# Designing a Binder for a Surface of Rings and Positive Charge

Some protein surfaces ask for two kinds of chemistry at once. Here a patch of aromatic and other nonpolar side chains lies among many arginines and lysines, so a binder must offer nonpolar contact in some places and charge in others. The target is RNA 2',3'-cyclic phosphodiesterase from an actinomycete, and the binder is a small protein of 87 residues built from helices. Every structure and every binding outcome below is a computer prediction, not a laboratory measurement.

Target sequence: MPERKIRLFVAMDIPDDIRGLLSDSMTELEGTLSRARWVKAENLHLTLKFIGYLEREKFEKLSAEVCKAAERAPGFRARFGKPGAFPTQRRARVMWIGMEEGSEEARKIAMKLDARLEKLGVKREKRPFAGHLTLARLKEPIDCADYLENLGNRLEGLENMPFDVREITLYESILSSKGPTYDPLERVQLKVK

Starting binder sequence: SKLNPLYIYLKEEFGFEGVEDKIDKFMDKLEKLIENKESKKVIKKLVDEYGEIIFDEIEKATGNKKKAKDKVKEFKETVYMVLKEIL

Structure prediction before any mutation:
């Protein structure tokens, strides 16, 4: 029987207090932006490496390489910044929040993961890492300028909420009728400074 | 690059659909066509070609023609929307 594939990514997790603030802010906006599909609070994350589908027989080796990349990468301080949108603010399909601090450190981890996982057939990332946390998806393009301003005002406190990133998580992404579920498969500690 | 926001969007929204390597190849070719100042006709041909490739990959992975069709519509619409702003 052909082996089943497993759909994977590596991410940094969001601290509970920041998750709560994000969740509260998104809930406040749900009534005014009814066409948005807000990311569930438990699904909030910042992707470091998208892996995609992997043959299950390769999982143990891939998990080991993720652990090795993390063990060699120092923990770091991070802070979220202002919200934005993809592909454009005027015709947005995704609303997100970017990193104001820690983006370079996250990029270095992403590069280590990229290099190590290539040995297992995971394609290298050709373009610059752009750390972002997805907050909402939109089925149709909309002008999000006012929503981004409103969200920015509600999330202004994030500038004063730096946090330590001490681990990364290897997730399985499972699609269901209720949307994606992200199951943590391996939580890996970053190098102690 | 002016195309980086498009790439990030496509990678995030289509990478979890199992077509991430097709998105990478599409973006490489699109960037070259824009750099070479190719006509809108040539660019449309590339977009149509990758629309078909993405349809086939999503249908193969999911068994769901409606999902594949909806994702291809999203792909084409979003690409043209961005190109209209930067070209």
């Amino acid at each position: 029987m052909p082996e089943r594939k497993i759909r994977l990514f590596v991410a940094m997790d969001i601290p509970d207090d920041i998750r709560g603030l994000l969740s509260d802010s998104m809930t406040e906006l749900e009534g005014t932006l009814s066409r948005a599909r807000w990311v569930k609070a438990e699904n909030l994350h910042l992707t470091l490496k998208f892996i995609g589908y992997l043959e299950r027989e390769k999982f143990e080796k891939l998990s080991a390489e993720v652990c090795k990349a993390a063990e060699r990468a120092p923990g770091f301080r991070a802070r979220f910044g202002k919200p934005g949108a993809f592909p454009t603010q005027r015709r947005a399909r995704v609303m997100w929040i970017g990193m104001e601090e820690g983006s370079e450190e996250a990029r270095k981890i992403a590069m280590k993961l990229d290099a190590r996982l290539e040995k297992l057939g995971v394609k290298r990332e050709k373009r610059p890492f752009a750390g972002h946390l997805t907050l909402a998806r939109l089925k149709e393009p909309i002008d999000c300028a006012d929503y981004l301003e409103n969200l920015g005002n509600r999330l202004e406190g994030l500038e004063n909420m730096p946090f330590d990133v001490r681990e990364i998580t290897l997730y399985e992404s499972i699609l269901s009728s209720k949307g994606p579920t992200y199951d943590p498969l391996e939580r890996v500690q970053l190098k102690v400074k | 690059s002016k195309l980086n926001p498009l790439y990030i969007y496509l990678k995030e929204e289509f990478g979890f659909e199992g077509v991430e390597d097709k998105i990478d190849k599409f973006m490489d070719k699109l960037e070259k066509l824009i750099e070479n100042k190719e006509s809108k006709k040539v660019i449309k041909k590339l977009v149509d070609e990758y629309g078909e490739i993405i349809f086939d990959e999503i249908e193969k992975a999911t068994g769901n023609k409606k999902k594949a069709k909806d994702k291809v519509k999203e792909f084409k619409e979003t690409v043209y929307m961005v190109l209209k702003e930067i070209l």

On the target, Phe86, Pro87, Val94 and Trp96 supply nonpolar surface. Arg93, Lys123, Lys126, Arg127 and Arg137 supply positive charge, with Glu125 as an acidic exception. The starting binder is the first baseline, and each trial alters the best design so far.

## Helices 1 and 4 across the target's strands

Trial 1 combines three changes: E12L on helix 1, K25E on helix 2 and E77R on helix 4. In the baseline, binder Glu12 hydrogen-bonds to target His132 and Thr134 and forms a salt bridge with Arg137. Binder Lys25 only grazes Lys123, while Glu77 pairs with Arg93 and rests against Pro141. My guess is that this trio weakens binding: it is predicted to be worse, and the baseline stays. The model finds no reliable placement for the new side chains. A likely reason is charge, since leucine cannot pair with Arg137 and an arginine at 77 would face Arg93, but the trio cannot be separated.

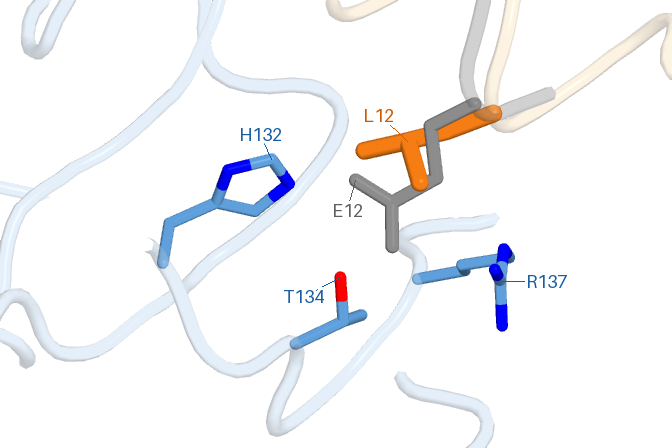
E12L beside target His132, Thr134 and Arg137, with the old side chain in gray, the new one in orange and the target's residues in blue. Each close-up shows one of several predicted models, with close polar atoms joined by dashes; only those that persist from model to model count as bonds in the text.

Trial 2 makes one change, K41E, on helix 3. Binder Lys41 has no lasting contact with the target. Predicted affinity is retained from the baseline, which is kept. Glu41 makes no lasting contact either, so reversing the charge here probably matters little because the position lies away from the interface.

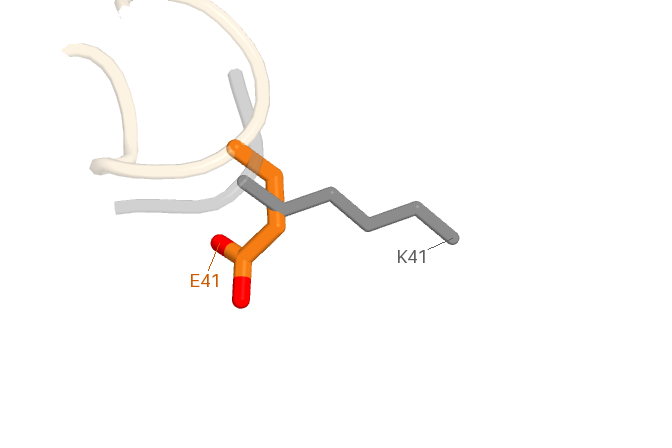
K41E on helix 3, with no target residue close enough to be drawn.

Trial 3 makes the change V82I on helix 4, where binder Val82 sits against target Pro87. The change hurts predicted binding, and the baseline stays. Isoleucine is only slightly larger than valine and just as nonpolar, yet the model cannot place it with confidence. No contacts are available to explain the result.

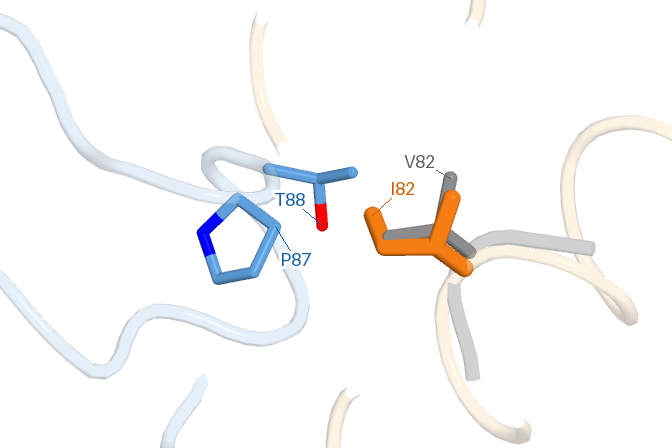
V82I on helix 4, near target Pro87 and Thr88.

Trial 4 brings together P5E and Y9H on helix 1 and E20S on helix 2. Binder Pro5 lies on target Phe86, Tyr9 covers Phe86, Arg93 and Val94, and Glu20 leans on Phe50. The combined effect on target engagement is predicted to be comparable to the baseline, which remains in place. Glu5 still touches Phe86, His9 keeps Phe86 and Val94 but loses Arg93, and Ser20 has only a faint contact with Phe50. Elsewhere, the side chain of binder Lys2 hydrogen-bonds to the backbone of Pro87, Ile8 reaches Ala130 and Lys11 reaches Phe50, while Tyr7 loses its hydrogen bond to Glu125 and Glu74 its contact with Arg93. These gains and losses may offset one another.

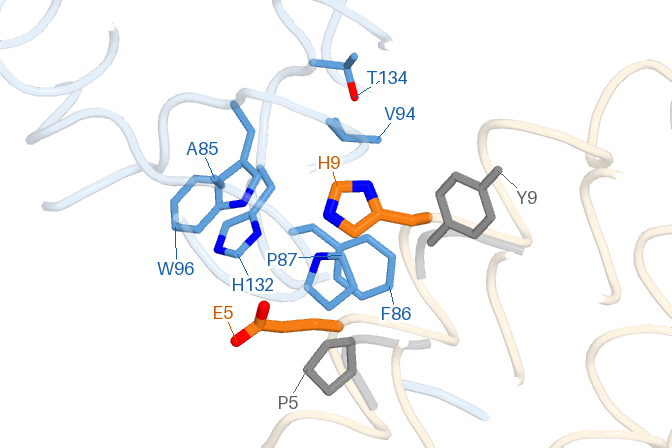
P5E and Y9H on helix 1, near target Ala85, Phe86, Pro87, Val94, Trp96, His132 and Thr134.

## Helix 2 beside the basic loop

Trial 5 is E31S, on helix 2, where binder Glu31 forms a salt bridge with target Arg127. Predicted affinity is diminished versus the baseline, so Glu31 stays. The model gives no dependable position for Ser31. Serine is polar but uncharged, so the loss of the pairing with Arg127 is a plausible cause.

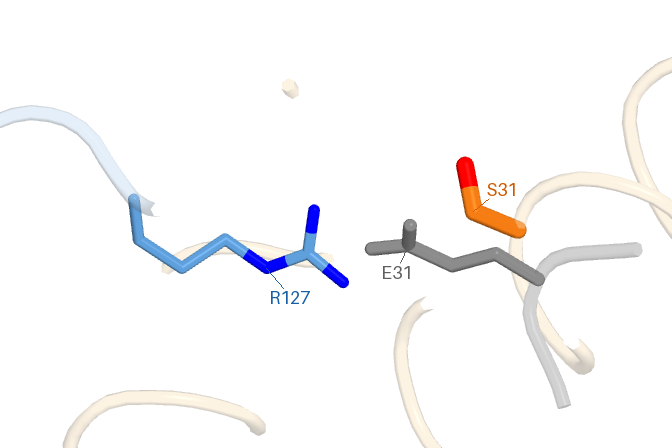
E31S on helix 2, facing target Arg127.

Trial 6 pairs D28G on helix 2 with E74P on helix 4. Binder Asp28 bridges to both Lys126 and Arg127, and Glu74 lies along Arg93. The pair is predicted to hurt binding, and neither change is kept. Neither new residue settles into a trustworthy pose. Both changes remove a negative charge from a basic neighborhood, which probably counts against them, though their shares cannot be told apart.

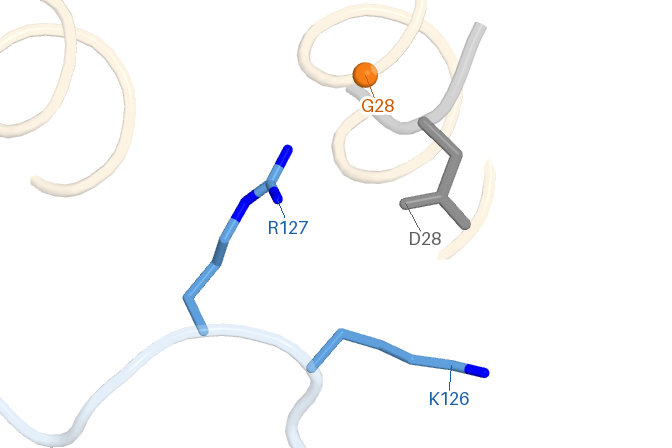
D28G on helix 2, near target Lys126 and Arg127.

Trial 7 returns to the same helix 2 position with D28N alone. The baseline still has Asp28 and its two salt bridges, to Lys126 and Arg127. My guess is that D28N weakens binding; the prediction is worse, and Asp28 stays. Asparagine is close to aspartate in size but carries no charge. Although the new pose is uncertain, this suggests that the charge itself matters here.

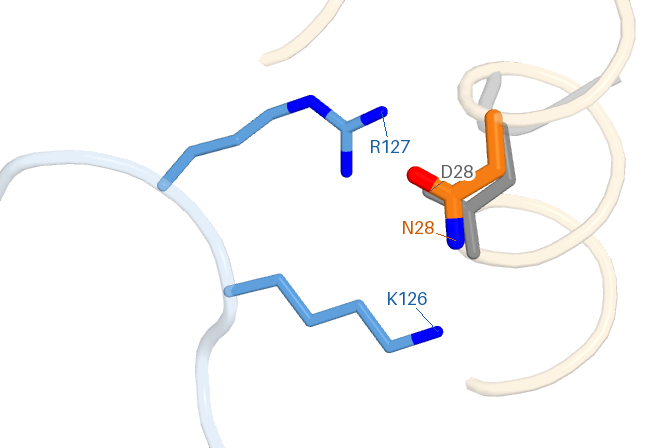
D28N near target Lys126 and Arg127, with the variant laid onto the earlier design's pose.

## The loop between helices 1 and 2

Trial 8 tests E17F in the loop that joins helices 1 and 2. Binder Glu17 makes only slight contact with target Tyr53. The change is predicted to be neutral for binding, and the baseline is kept. Phe17 finds no lasting partner, so its aromatic ring probably has little to work with here.

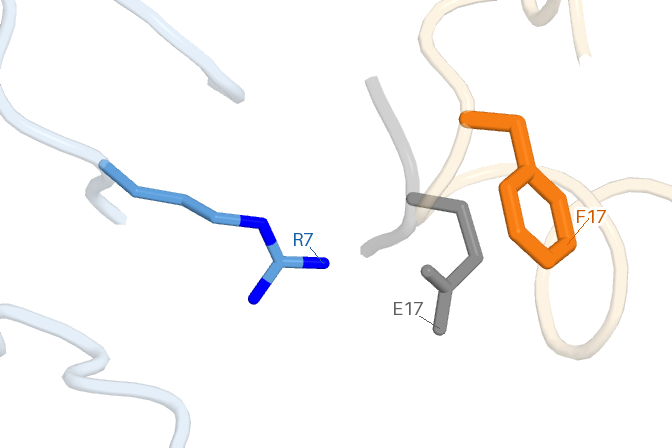
E17F in the loop, with target Arg7 drawn nearby.

Trial 9 makes the change G15P in the same loop. Binder Gly15 only brushes target Arg7 and Phe50. Target engagement is predicted to be greatly improved over the baseline, so G15P is carried forward. The backbone of Pro15 now hydrogen-bonds to Tyr53, while Glu12 loses its salt bridge with Arg137. Proline is more rigid than glycine and may hold the loop in a suitable shape, but the contacts alone do not account for so large an effect.

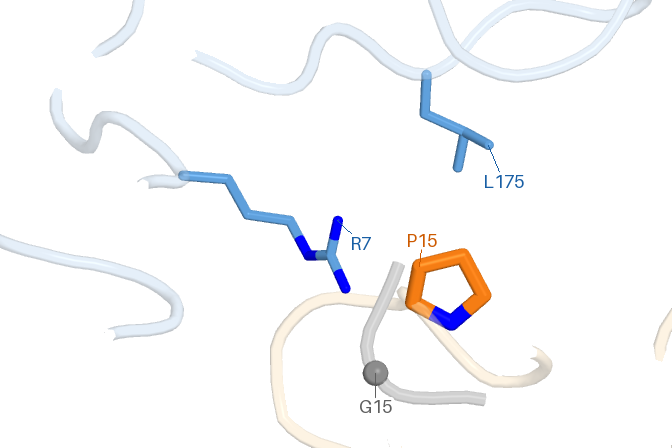
G15P near target Arg7 and Leu175, with the old binder laid onto the new pose.

## Helices 2 and 4 working together

Trial 10 adds E20A and D28E on helix 2 and E74R on helix 4. In the new baseline, binder Glu20 pairs with target Arg7 and touches Phe50 and Tyr53. Asp28 pairs with Lys126 and Arg127, and Glu74 lies on Arg93. Predicted affinity falls below the baseline, which stays. Ala20 has no lasting contact, and Glu28 keeps Lys126 but not Arg127. Arg74 packs against Arg93 and Lys139, with its charge close to the like charges of Arg37 and Arg93. Glu13 also loses its packing on Arg137. Weaker charge pairing is the likely theme, but no single change can be blamed.

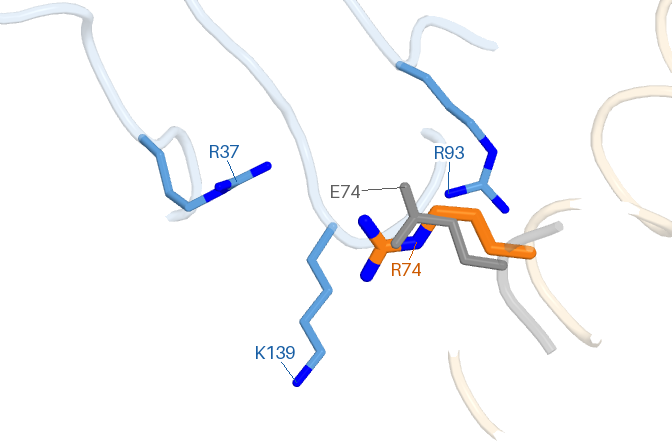
E74R on helix 4, near target Arg37, Arg93 and Lys139.

Trial 11 combines E20D and K25E on helix 2 with M81I on helix 4. Binder Glu20 has the contacts just described, Lys25 has none that last, and Met81 packs against target Pro87, Arg91 and Pro141. This trio is predicted to help binding, and all three changes join the baseline. Asp20 makes only a slight contact with Lys123, Glu25 makes none that lasts, and Ile81 keeps all three of Met81's partners. Thr78 even loses a hydrogen bond to Arg93. The contacts therefore do not explain the gain, and the trial does not show which change brings it.

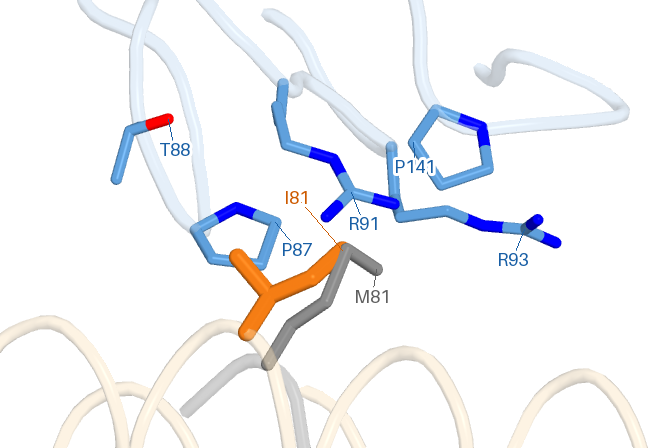
M81I on helix 4, near target Pro87, Thr88, Arg91, Arg93 and Pro141.

Trial 12 joins E13I on helix 1 to E31D on helix 2. Binder Glu13 packs against target Arg137 and forms a salt bridge with it, and Glu31 pairs with Arg127. My guess is that the pair weakens binding; it is predicted to be worse, and the baseline stays. Ile13 hardly meets Arg137, whereas Asp31 keeps the bridge to Arg127 and packs on it too. Glu12 gains a salt bridge with Arg137 but loses its hydrogen bond to His132, Pro15 gains contact with Leu175, and Asp21 loses its salt bridge with Lys123. Isoleucine's lack of charge may be part of the trouble, though the two changes are not tested apart.

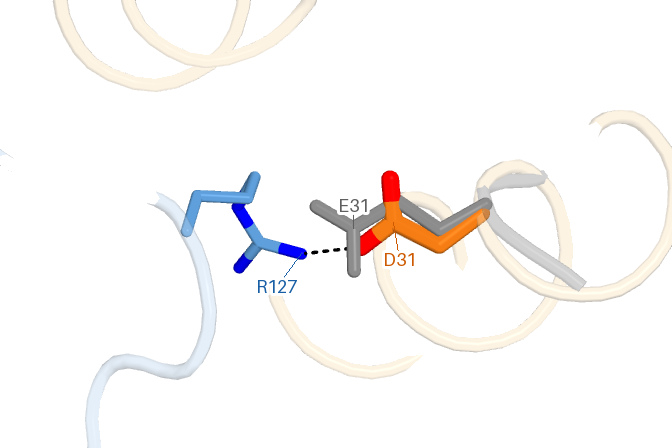
E31D facing target Arg127, with the old binder laid onto the new pose.

## Facing Glu125, Lys126 and Arg127

Trial 13 is Y7F on helix 1. Binder Tyr7 hydrogen-bonds to target Glu125 and packs against both Glu125 and Arg127. Predicted binding is about the same as the baseline's, and Tyr7 is kept. Phe7 loses the hydrogen bond but keeps both packing contacts, and Pro15 gains contact with Leu175. The aromatic ring probably matters more here than the hydroxyl group.

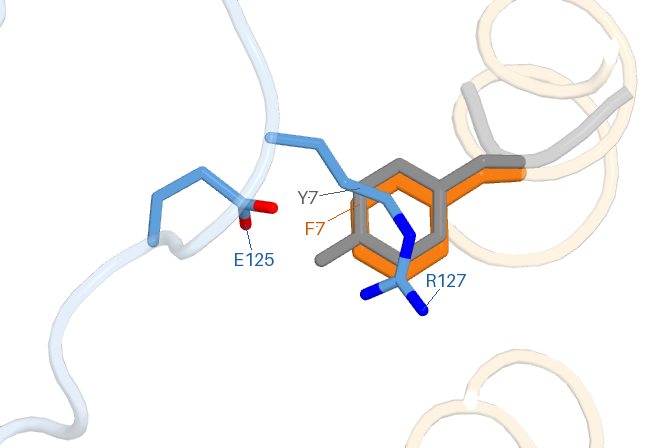
Y7F on helix 1, near target Glu125 and Arg127.

Trial 14 returns to helix 2 with D28W, replacing the aspartate that pairs with Lys126 and Arg127. The change is predicted to reduce binding, and the baseline stays. Trp28 has only a marginal contact with Lys126. Asn4 gains packing on Arg127, and the backbone of Lys11 gains a hydrogen bond to Arg7, but these do not rescue the design. As with asparagine, the missing negative charge is the likely reason.

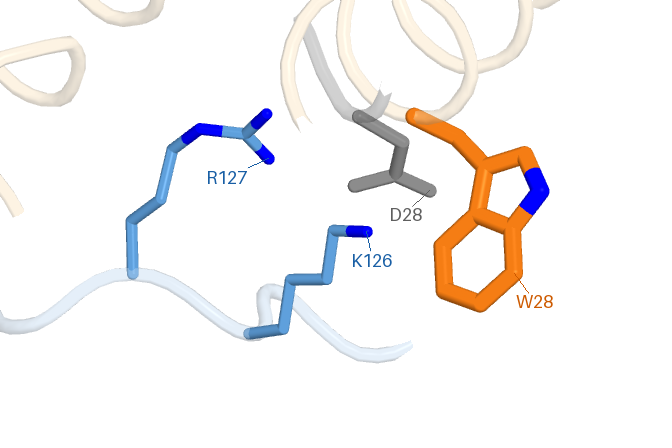
D28W on helix 2, near target Lys126 and Arg127.

## Helix 4 and the start of helix 1

Trial 15 is I81M, which restores the starting residue on helix 4 while leaving the rest of the baseline alone. Binder Ile81 packs against target Pro87, Arg91 and Pro141. Predicted affinity is diminished versus the baseline, so Ile81 stays. Met81 keeps those partners and adds Arg93. Ile8 also gains His132, the backbone of Lys11 a hydrogen bond to Arg7, and Thr78 packing on Arg93. More contacts accompany a worse prediction, so contacts do not explain it. The trial does isolate position 81, and it suggests that Ile81 contributes to the gain in trial 11.

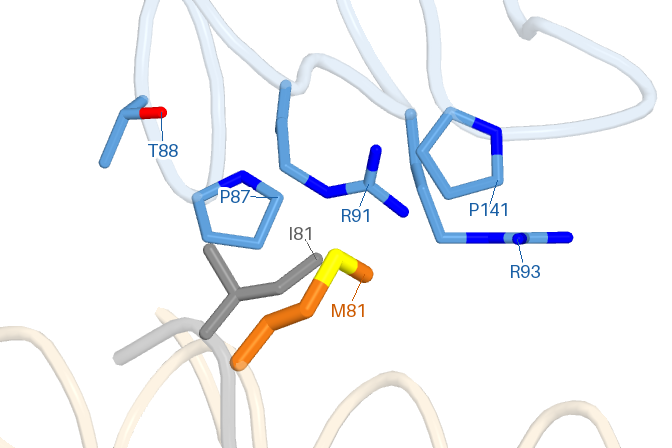
I81M on helix 4, near target Pro87, Thr88, Arg91, Arg93 and Pro141.

Trial 16 makes two changes near the start of helix 1, K2L and P5M. Binder Lys2 has no lasting contact, and Pro5 packs on target Phe86. Together they are predicted to improve on the baseline, and both are carried forward. Leu2 now packs on Phe86 and Pro87, while Met5 covers Phe86 and reaches Trp96. Added nonpolar surface against these rings is a likely reason, with the credit shared between the two.

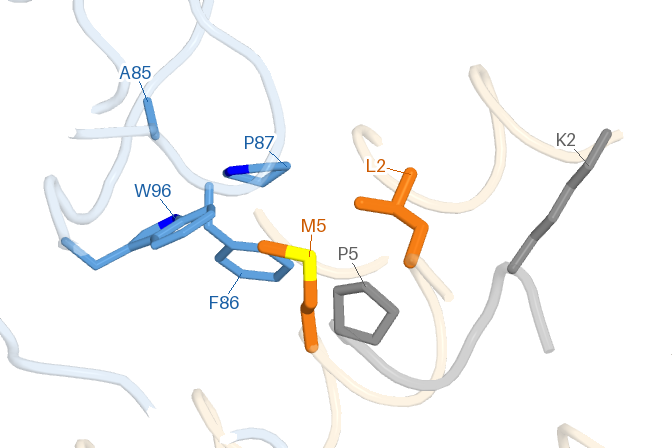
K2L and P5M on helix 1, near target Ala85, Phe86, Pro87 and Trp96.

## What this target wants from a binder

The design from trial 16 is the overall best, predicted to bind far better than the start. It carries K2L, P5M, G15P, E20D, K25E and M81I.

Final binder sequence: SLLNMLYIYLKEEFPFEGVDDKIDEFMDKLEKLIENKESKKVIKKLVDEYGEIIFDEIEKATGNKKKAKDKVKEFKETVYIVLKEIL

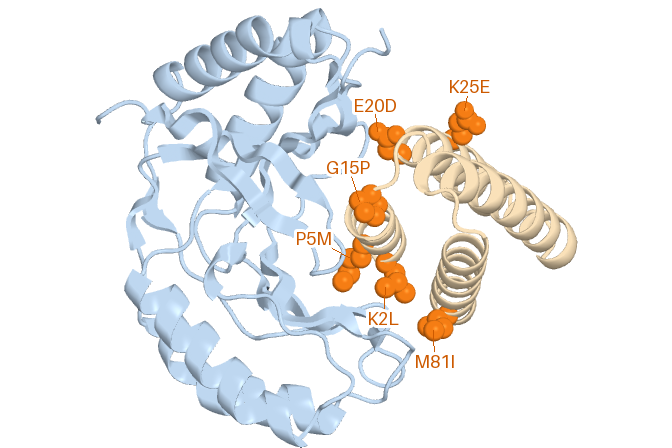
The whole final complex, with the target in pale blue, the binder in pale orange and the side chains that differ from the start shown as orange spheres.

The predictions favor nonpolar side chains where the binder meets Phe86, Pro87 and Trp96. Leucine at 2 and methionine at 5 do well as a pair. On helix 4, isoleucine is preferred to methionine at 81, yet valine to isoleucine at 82, so small changes in shape can matter. At 7, an aromatic ring seems to be enough.

Along helix 2, the predictions favor negative charge. Asp28 faces Lys126 and Arg127, and both uncharged residues tried there alone, asparagine and tryptophan, do worse. Glu31 faces Arg127, and serine is a poor substitute. Acidic residues at 12, 13, 74 and 77 also suit the nearby arginines, but replacements there are tried only in combinations, so that advice is less certain. In the connecting loop, proline at 15 is strongly favored over glycine.

What to avoid, then, is giving up acidic side chains that face the target's lysines and arginines, or placing positive charge beside Arg93. Position 20 remains unresolved, because its changes always come with others, and position 41 appears free to vary.